# Nanobody substitutions against a Comamonas DUF1902 protein

The target is a DUF1902 domain-containing protein from Comamonas.

Target sequence: MFNGYRVGWPLWKTVARTGAPIRFRVLVHFDEESKTLWADSPDIDGLVVSGNNMDELRAAALSSANDLLDLELNTHKIHAQPDLGIDNNCVHA

Starting nanobody, numbered sequentially rather than by an antibody scheme: QVQLQESGGGLVQPGGSLRLSCAASGSVFDITWEGWYRQPPGKQREWVATINVRYGSTYADSVKGRFAISRDNAKNTVYLQMNDLKPEDTAVYYCNAMIRKKMSWGQGTQVTVSS

Structure prediction before any mutation:
């Protein structure tokens, strides 16, 4: 099943500007020293968010991605959808 | 390469207000975003708020509507305005910054909300 268009695929900027949903990966990290969660994205450079649980992380990722992409693509039509990768104990390459 | 120094903590009554400051020095042009965390007594450190230097702010559910994060770019200083304070807001508050995918932390400032 095609799960929607992804940031970084051919012509993704054109797809995103139409207001069609565009997906991006979110990698969740656990900082062992501070015992806190944070997340970044291999698809959206500069996206780094914090949250106290997966729901907060998803919401922060969604809001930040929409803001970043609206600014980058000079539009207000971005409808980004985060795909959270679950490895709560460490970052996997 | 970045040093973070929190200030503004103290003792305040429930319902009161307090403003925390976090001054950044060193390689401040590399900062992508800054945030506030807190560690209540006997609990894990938890996220409070984040501000990106180029776009909006996000807040933990427990503080939405009561706390506001802001930034003074000329002073390289981030603020956390805390209103309607409650005893559960008692914690050591830590400033952090994201620089080139690495988090830097301040030393913390104590906030105590007590009757």
């Amino acid at each position: 099943m095609f799960n929607g268009y992804r940031v970084g695929w051919p012509l993704w900027k054109t797809v995103a500007r139409t207001g069609a949903p565009i997906r991006f990966r979110v990698l969740v990290h656990f900082d062992e020293e501070s015992k806190t969660l944070w997340a970044d994205s291999p698809d959206i450079d500069g996206l780094v968010v914090s949250g106290n649980n997966m729901d907060e992380l998803r919401a922060a990722a969604l809001s930040s991605a929409n803001d970043l992409l609206d600014l980058e693509l000079n539009t207000h039509k971005i409808h980004a959808q985060p795909d959270l990768g679950i490895d709560n104990n460490c970052v996997h390459a | 390469q970045v040093q973070l120094q929190e200030s503004g903590g103290g003792l305040v009554q429930p319902g009161g207000s307090l403003r925390l400051s976090c001054a950044a020095s060193g390689s401040v042009f590399d900062i992508t975003w800054e945030g506030w965390y807190r560690q209540p007594p006997g609990k894990q450190r938890e996220w409070v708020a984040t501000i990106n230097v180029r776009y909006g702010s996000t807040y933990a559910d427990s503080v939405k509507g009561r706390f506001a994060i802001s930034r003074d770019n000329a002073k390289n200083t981030v603020y956390l305005q805390m209103n309607d304070l409650k005893p559960e807001d008692t914690a050591v508050y830590y400033c952090n910054a994201m620089i080139r995918k690495k988090m830097s932390w301040g030393q913390g400032t104590q906030v105590t909300v007590s009757s």

Every structure and change in binding described here is a computed prediction, not a measurement.

## CDR loops against the target's helix and strands

The nanobody's Gly56, in CDR2, just grazes Asp67 on a target helix. What does G56K do?

The candidate is predicted to bind far worse than the starting design, which remains the incumbent. Lysine might be expected to pair with the aspartate, but no reliable pose emerges, so the cause is unclear.

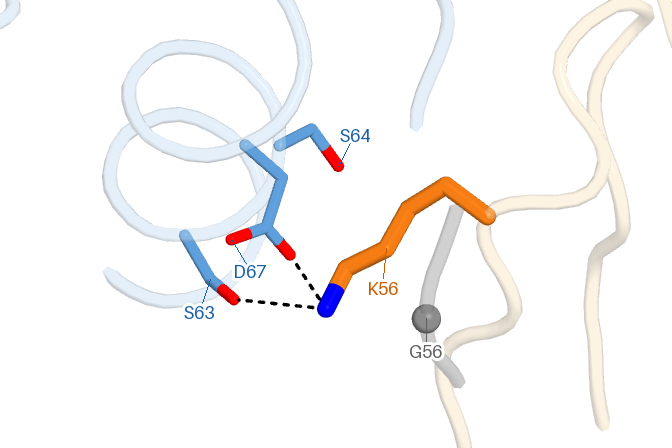
G56K beside the target's Ser63, Ser64 and Asp67, with the old side chain gray, the new one orange and target residues blue. Each close-up shows one of several predicted models, with close polar atoms joined by dashes; the description keeps to bonds found in a majority of the models.

Lys101 in CDR3 has no lasting contact with the target. How does K101A fare?

Predicted affinity is lower, and the incumbent stays. The complex cannot be placed with confidence, which the old contacts do not explain.

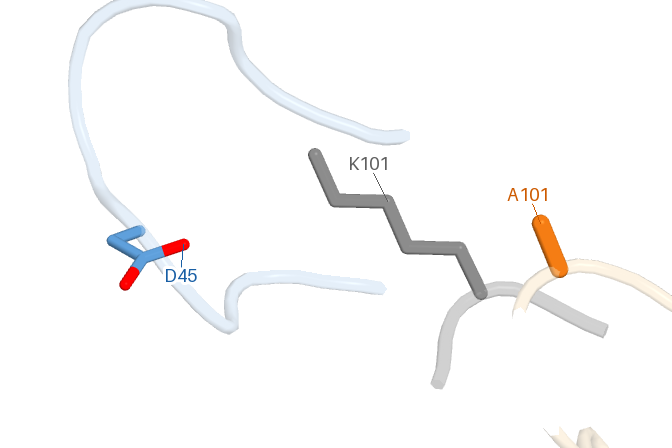
K101A with the target's Asp45.

Thr32, Thr50 and Gly56 brush the target's Gly46, Ser50 and Asp67 respectively, while Trp33 lies against its Val48 and hydrogen-bonds to that backbone. What follows from T32L, W33F, T50K and G56D together?

The candidate underperforms badly in silico and is dropped. It has no dependable pose. Phenylalanine cannot donate tryptophan's hydrogen bond, and Asp56 may be repelled by the target's Asp67, but neither effect is isolated.

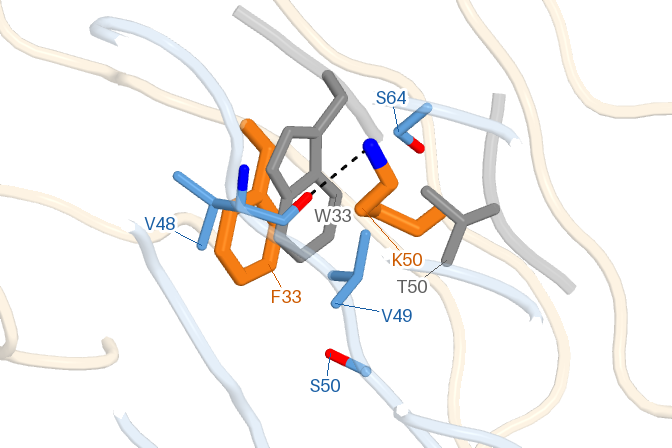
W33F and T50K with the target's Val48, Val49, Ser50 and Ser64.

Gly56 still offers no side chain to the target's Asp67. What about G56I?

This candidate is predicted to bind more tightly and becomes the incumbent. Ile56 rests against the target's Ser64 and Asp67, and Met103 gains contact with its Asp31. Trp33 loses its hydrogen bond, and Tyr55 leaves the target's Ser64 and Leu68. A compact hydrophobic side chain probably covers this helix well enough to outweigh those losses.

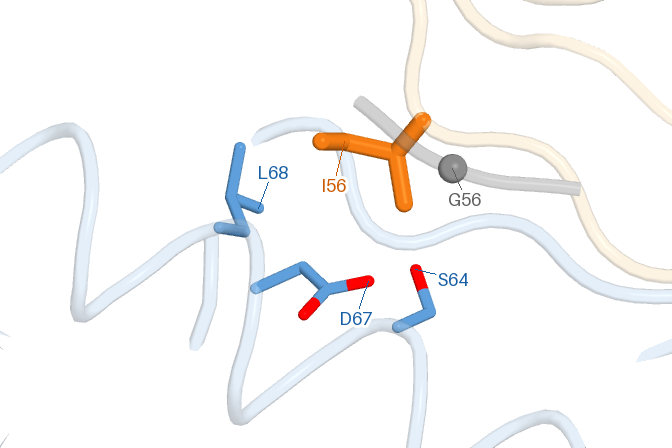
G56I with the target's Ser64, Asp67 and Leu68.

Asn52 in CDR2 only skims the target's Gly46. How does N52I compare?

It is predicted to be very harmful, so Asn52 stays. Ile52 reaches the target's Leu68, but the pose shifts, taking Arg54 off Leu68 and Ile56 off Ser64. In this background, the new contact seems to come at its neighbors' expense.

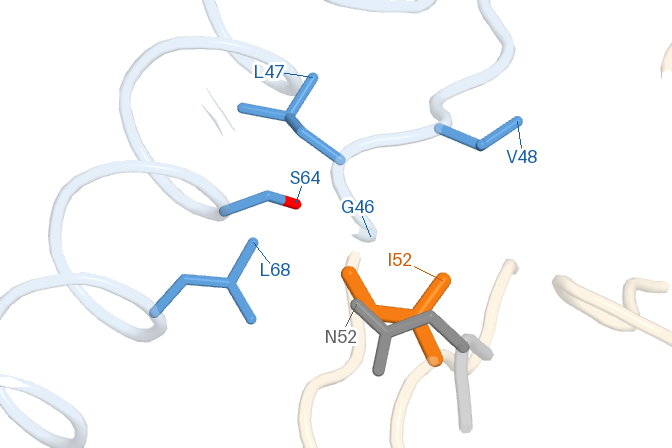
N52I with the target's Gly46, Leu47, Val48, Ser64 and Leu68.

In the incumbent, Arg54 lies on the target's Leu68 and forms a salt bridge with Glu72, and Thr58 touches its Ala60. Lys101 now meets the target's Trp38 and pairs with Asp40, while Met103 covers its Asp31 and Trp38. What do R54V, T58N, K101S and M103F do?

Predicted affinity is much lower, and the set is discarded. Asn58 adds a hydrogen bond to the target's Ser64, and Phe103 keeps methionine's partners. However, Val54 hardly reaches Leu68 and Ser101 has no stable contact. Losing both salt bridges is a plausible cause, though the four effects cannot be separated.

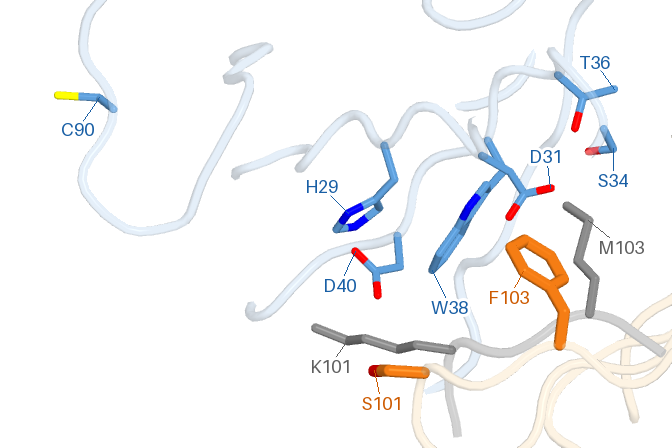
M103F and K101S with the target's His29, Asp31, Thr36, Trp38 and Asp40.

## CDR3 and the strand carrying Trp38

The nanobody's Met98 leans on the target's Trp38. What is the effect of M98N?

The candidate is predicted to bind more weakly and is set aside. Asn98 scarcely reaches the ring, suggesting that a shorter, polar side chain covers this aromatic surface poorly.

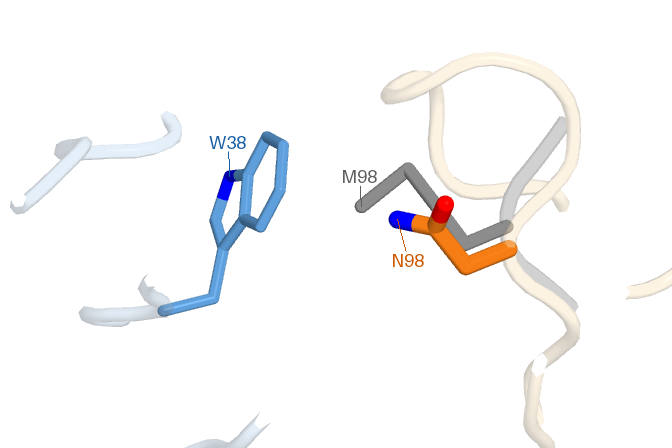
M98N with the target's Trp38.

Met103 spans the target's Asp31 and Trp38. How does M103Q perform?

It underperforms the incumbent in silico, so methionine remains. Gln103 hydrogen-bonds to the target's Thr36, which Trp105 now also touches, but gives up both earlier contacts. Nonpolar coverage of Trp38 appears to be worth more than the new bond.

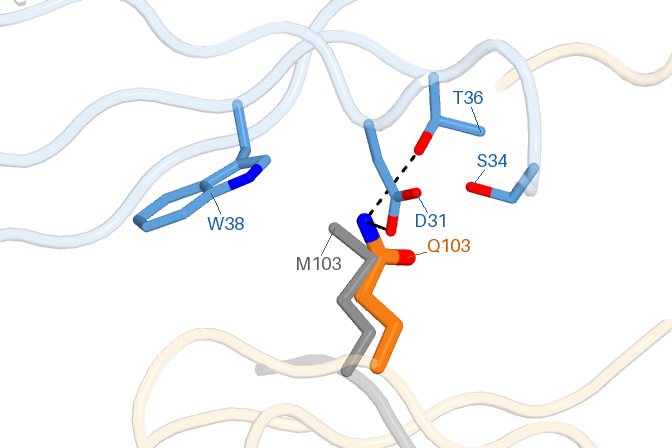
M103Q with the target's Asp31, Ser34, Thr36 and Trp38.

Back at Met98, against the target's Trp38, what does M98L bring?

Predicted affinity is lower, and Met98 is kept. Leucine still sits on the ring, so the contacts offer no explanation. Methionine's reach, flexibility or polarizable sulfur may suit the site better than either replacement.

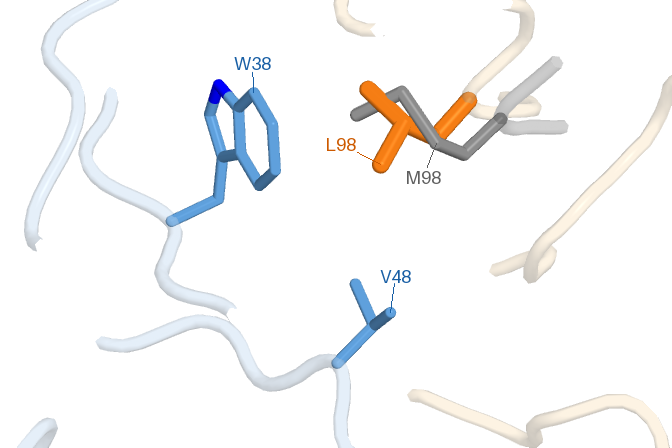
M98L with the target's Trp38 and Val48.

## The Val48 strand and surrounding contacts

Trp33 rests on the target's Val48, Asn52 grazes its Gly46, Thr58 meets its Ala60, and Lys101 engages its Trp38 and Asp40. What comes of W33M, N52I, T58N and K101R?

The candidate is predicted to bind better, and all four substitutions enter the incumbent. Met33 covers the target's Val48 and Val49, while Ile52 lightly touches Gly46, Val48 and Leu68. Asn58 keeps Ala60 and hydrogen-bonds to Ser64. Arg101 preserves lysine's contacts and adds a hydrogen bond to the target's His29. The nanobody's Val53 replaces Arg54 on Leu68.

The added polar bonds and wider strand coverage may all contribute. N52I alone was predicted to be very harmful, so either its new neighbors accommodate it or their gains mask its cost.

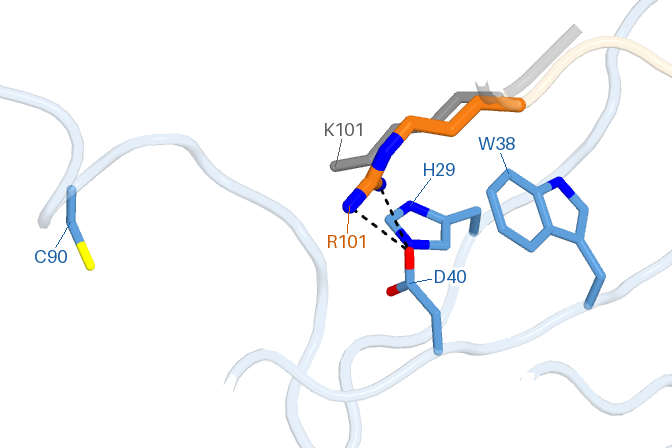
K101R with the target's His29, Trp38, Asp40 and Cys90.

Thr32 in CDR1 brushes the target's Val48, and Ile56 now covers its Ser64, Asp67 and Leu68. How do T32F and I56E fare?

The pair is predicted to be harmful and is not kept. In a different pose, Phe32 contacts the target's Trp38, Val48 and Ser50, while Glu56 holds no steady contact. Repulsion from Asp67 could loosen the helix side, or the new ring could pull the nanobody out of place.

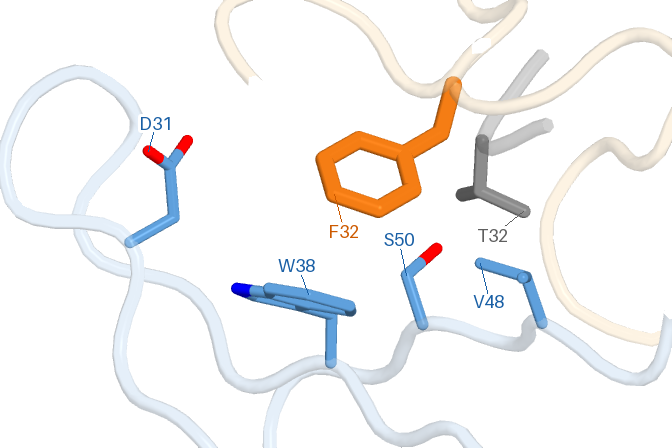
T32F with the target's Asp31, Trp38, Val48 and Ser50, the earlier binder superimposed on the candidate's pose.

Tyr55 skims the target's Leu71, Ile56 lies along its helix, Asn58 engages its Ala60 and Ser64, and Met103 covers its Asp31 and Trp38. What about Y55L, I56M, N58L and M103G?

This candidate is predicted to bind far more weakly, leaving the incumbent in place. No trustworthy pose is found. Leu58 cannot make asparagine's hydrogen bond and Gly103 has no side chain to offer, so two separate patches may weaken at once.

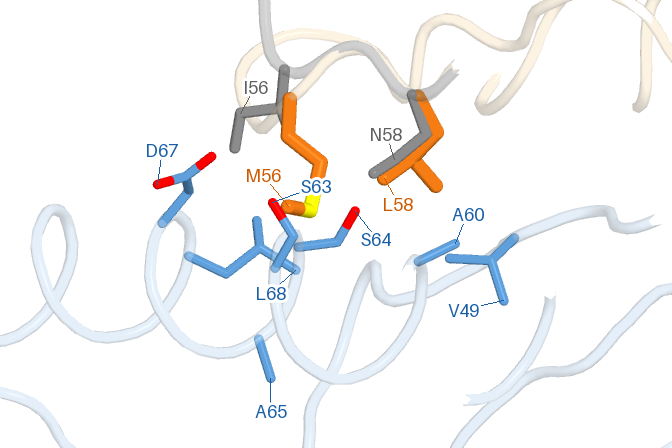
N58L and I56M, superimposed on the earlier design's pose, with the target's Ala60, Ser63, Ser64, Asp67 and Leu68.

Thr32 and Thr50 make only glancing contact with the target's Val48 and Ser50 respectively. What do T32L and T50I change?

Predicted affinity falls sharply, and both threonines stay. Leu32 and Ile52 settle on the target's Val48, and Ile50 meets Val49, which Met33 loses. The larger side chains may crowd this strand, although the contacts alone hardly account for so large a drop.

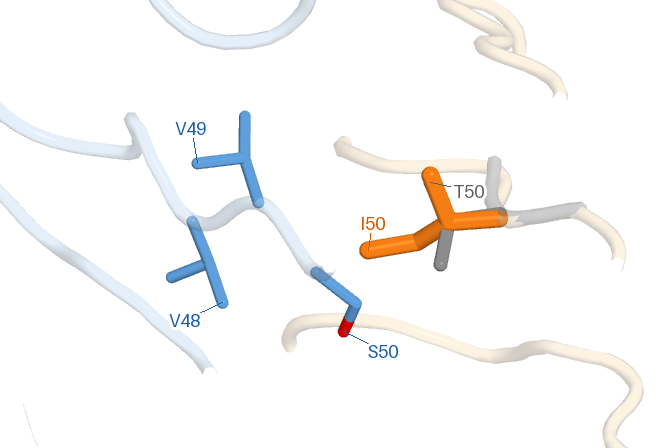
T50I with the target's Val48, Val49 and Ser50.

Asn58 sits on the target's Ala60 and hydrogen-bonds to its Ser64. What happens with N58Q, one methylene longer?

The candidate is predicted to bind worse, so asparagine stays. Gln58 keeps Ala60 but bonds to the target's Ser63 instead. The shorter amide probably fits the spacing better and has less flexibility to lose on binding.

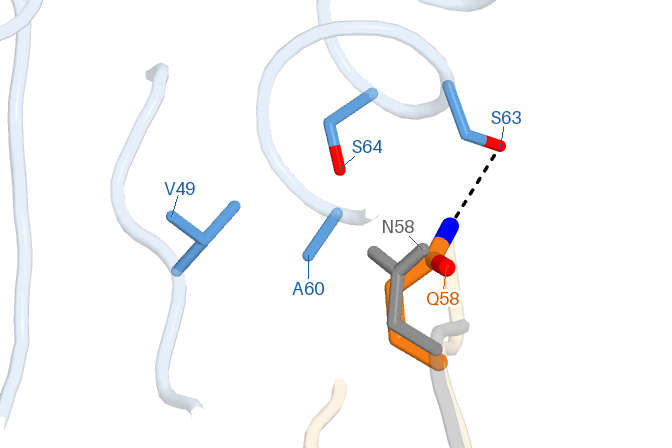
N58Q with the target's Val49, Ala60, Ser63 and Ser64.

Ile52 lightly touches the target's Gly46, Val48 and Leu68, while Arg101 engages its His29, Trp38 and Asp40. How do I52M and R101S compare?

They underperform by a wide margin in silico and are dropped. Met52 contacts the target's Leu47, Val48 and Ser64, but Met33 loses Val49 and Val53 loses Leu68. Ser101 retains only Trp38. The missing salt bridge and hydrogen bond are likely costs, consistent with the earlier serine and alanine candidates, though Met52 may share the blame.

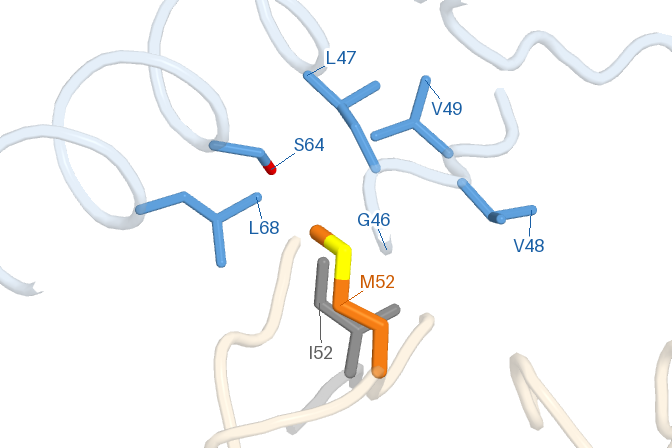
I52M with the target's Gly46, Leu47, Val48, Val49, Ser64 and Leu68.

Met33 covers the target's Val48 and Val49, Ile52 grazes its Gly46, Val48 and Leu68, Ile56 lies on its helix, and Lys102 has no regular partner. What results from M33D, I52V, I56Y and K102T?

The set is predicted to be very harmful, and the incumbent stands. The pose is too uncertain to read. Burying Asp33 against two valines would be costly, but that is only one possible cause.

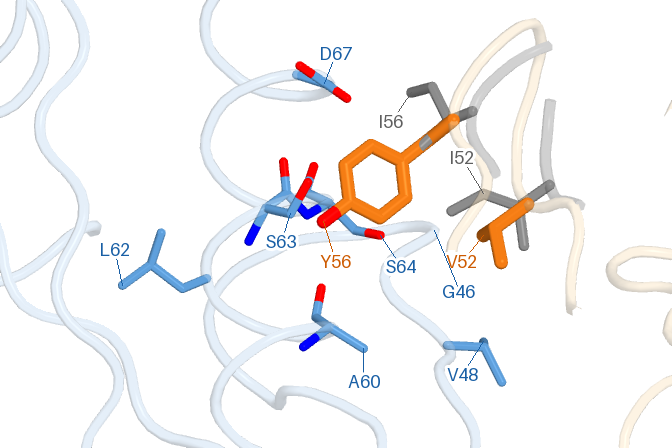
I56Y and I52V, superimposed on the earlier design's pose, with the target's Gly46, Val48, Ser63, Ser64 and Asp67.

## The helix near Leu71 and the strand near Thr36

Tyr55 just reaches the target's Leu71, and Met103 rests on its Asp31 and Trp38. What do Y55G and M103F do?

The candidate outperforms the incumbent in silico and replaces it. Gly55 makes no lasting contact, while Phe103 adds the target's Thr36 to methionine's partners. Arg45 gains a hydrogen bond to the target's Ser34 backbone, and Ile52 settles on its Val48. Val53 leaves Leu68, and the nanobody's Asp61 loses both a backbone hydrogen bond and a like-charge encounter with the target's Glu56.

The flat ring may cover the strands better, and glycine may relax CDR2. Neither is tested alone, and Phe103 also appeared in an earlier candidate with much lower predicted affinity.

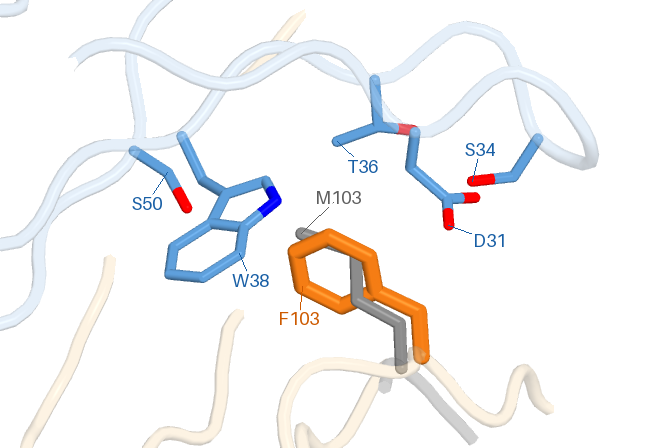
M103F with the target's Asp31, Ser34, Thr36, Trp38 and Ser50.

Thr32 and Met33 meet the target's Val48, with Met33 also on Val49. Ile56 covers its Ser64, Asp67 and Leu68, and Phe103 its Asp31, Thr36 and Trp38. How do T32Y, M33F, I56N and F103H fare?

The candidate is predicted to bind much worse and is not adopted. It yields no convincing pose. Two hydrophobic contact residues become more polar while CDR1 gains bulk, and any of these changes could matter.

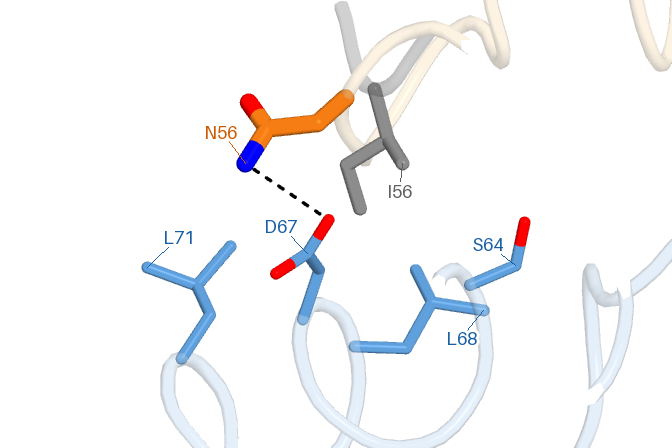
I56N with the target's Ser64, Asp67, Leu68 and Leu71.

## What the target wants from a binder

The best design carries W33M, N52I, Y55G, G56I, T58N, K101R and M103F. It has a confidently modelled interface and is predicted to bind far better than the start.

Final sequence: QVQLQESGGGLVQPGGSLRLSCAASGSVFDITMEGWYRQPPGKQREWVATIIVRGISNYADSVKGRFAISRDNAKNTVYLQMNDLKPEDTAVYYCNAMIRRKFSWGQGTQVTVSS

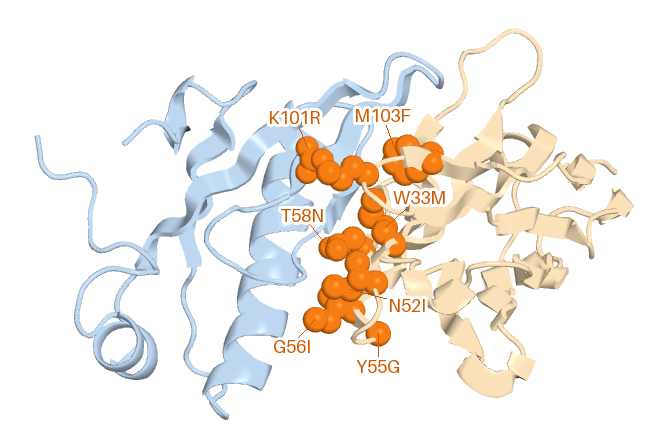
The final complex, with the target pale blue, the binder pale orange and side chains that differ from the start as orange spheres.

Around the target's Trp38, the predictions favor methionine at nanobody position 98, a large nonpolar residue at 103, and a long cation at 101 that reaches the target's Asp40.

Along the helix, they favor isoleucine at 56 over the target's Ser64, Asp67 and Leu68, and asparagine at 58 bonding to Ser64. Arg54 lies on the target's Leu68 and Leu71, while position 55 can do without a side chain. On the Val48 strand, Met33 and Ile52 supply hydrophobic cover, though both are supported only in combination.

The framework residues Tyr37, Arg45, Trp47 and Trp105, never varied here, complete the interface around the target's Ser34, Thr36, Ser50 to Asn52, and Glu56.

The predictions argue against charge at 56, shortening 101, polar replacements at 98 or 103, and lengthening 58. Extra bulk at 32 and 50 also looks unfavorable, though it is only tried alongside other substitutions. A new contact is no guarantee of higher predicted affinity, especially when it displaces existing ones.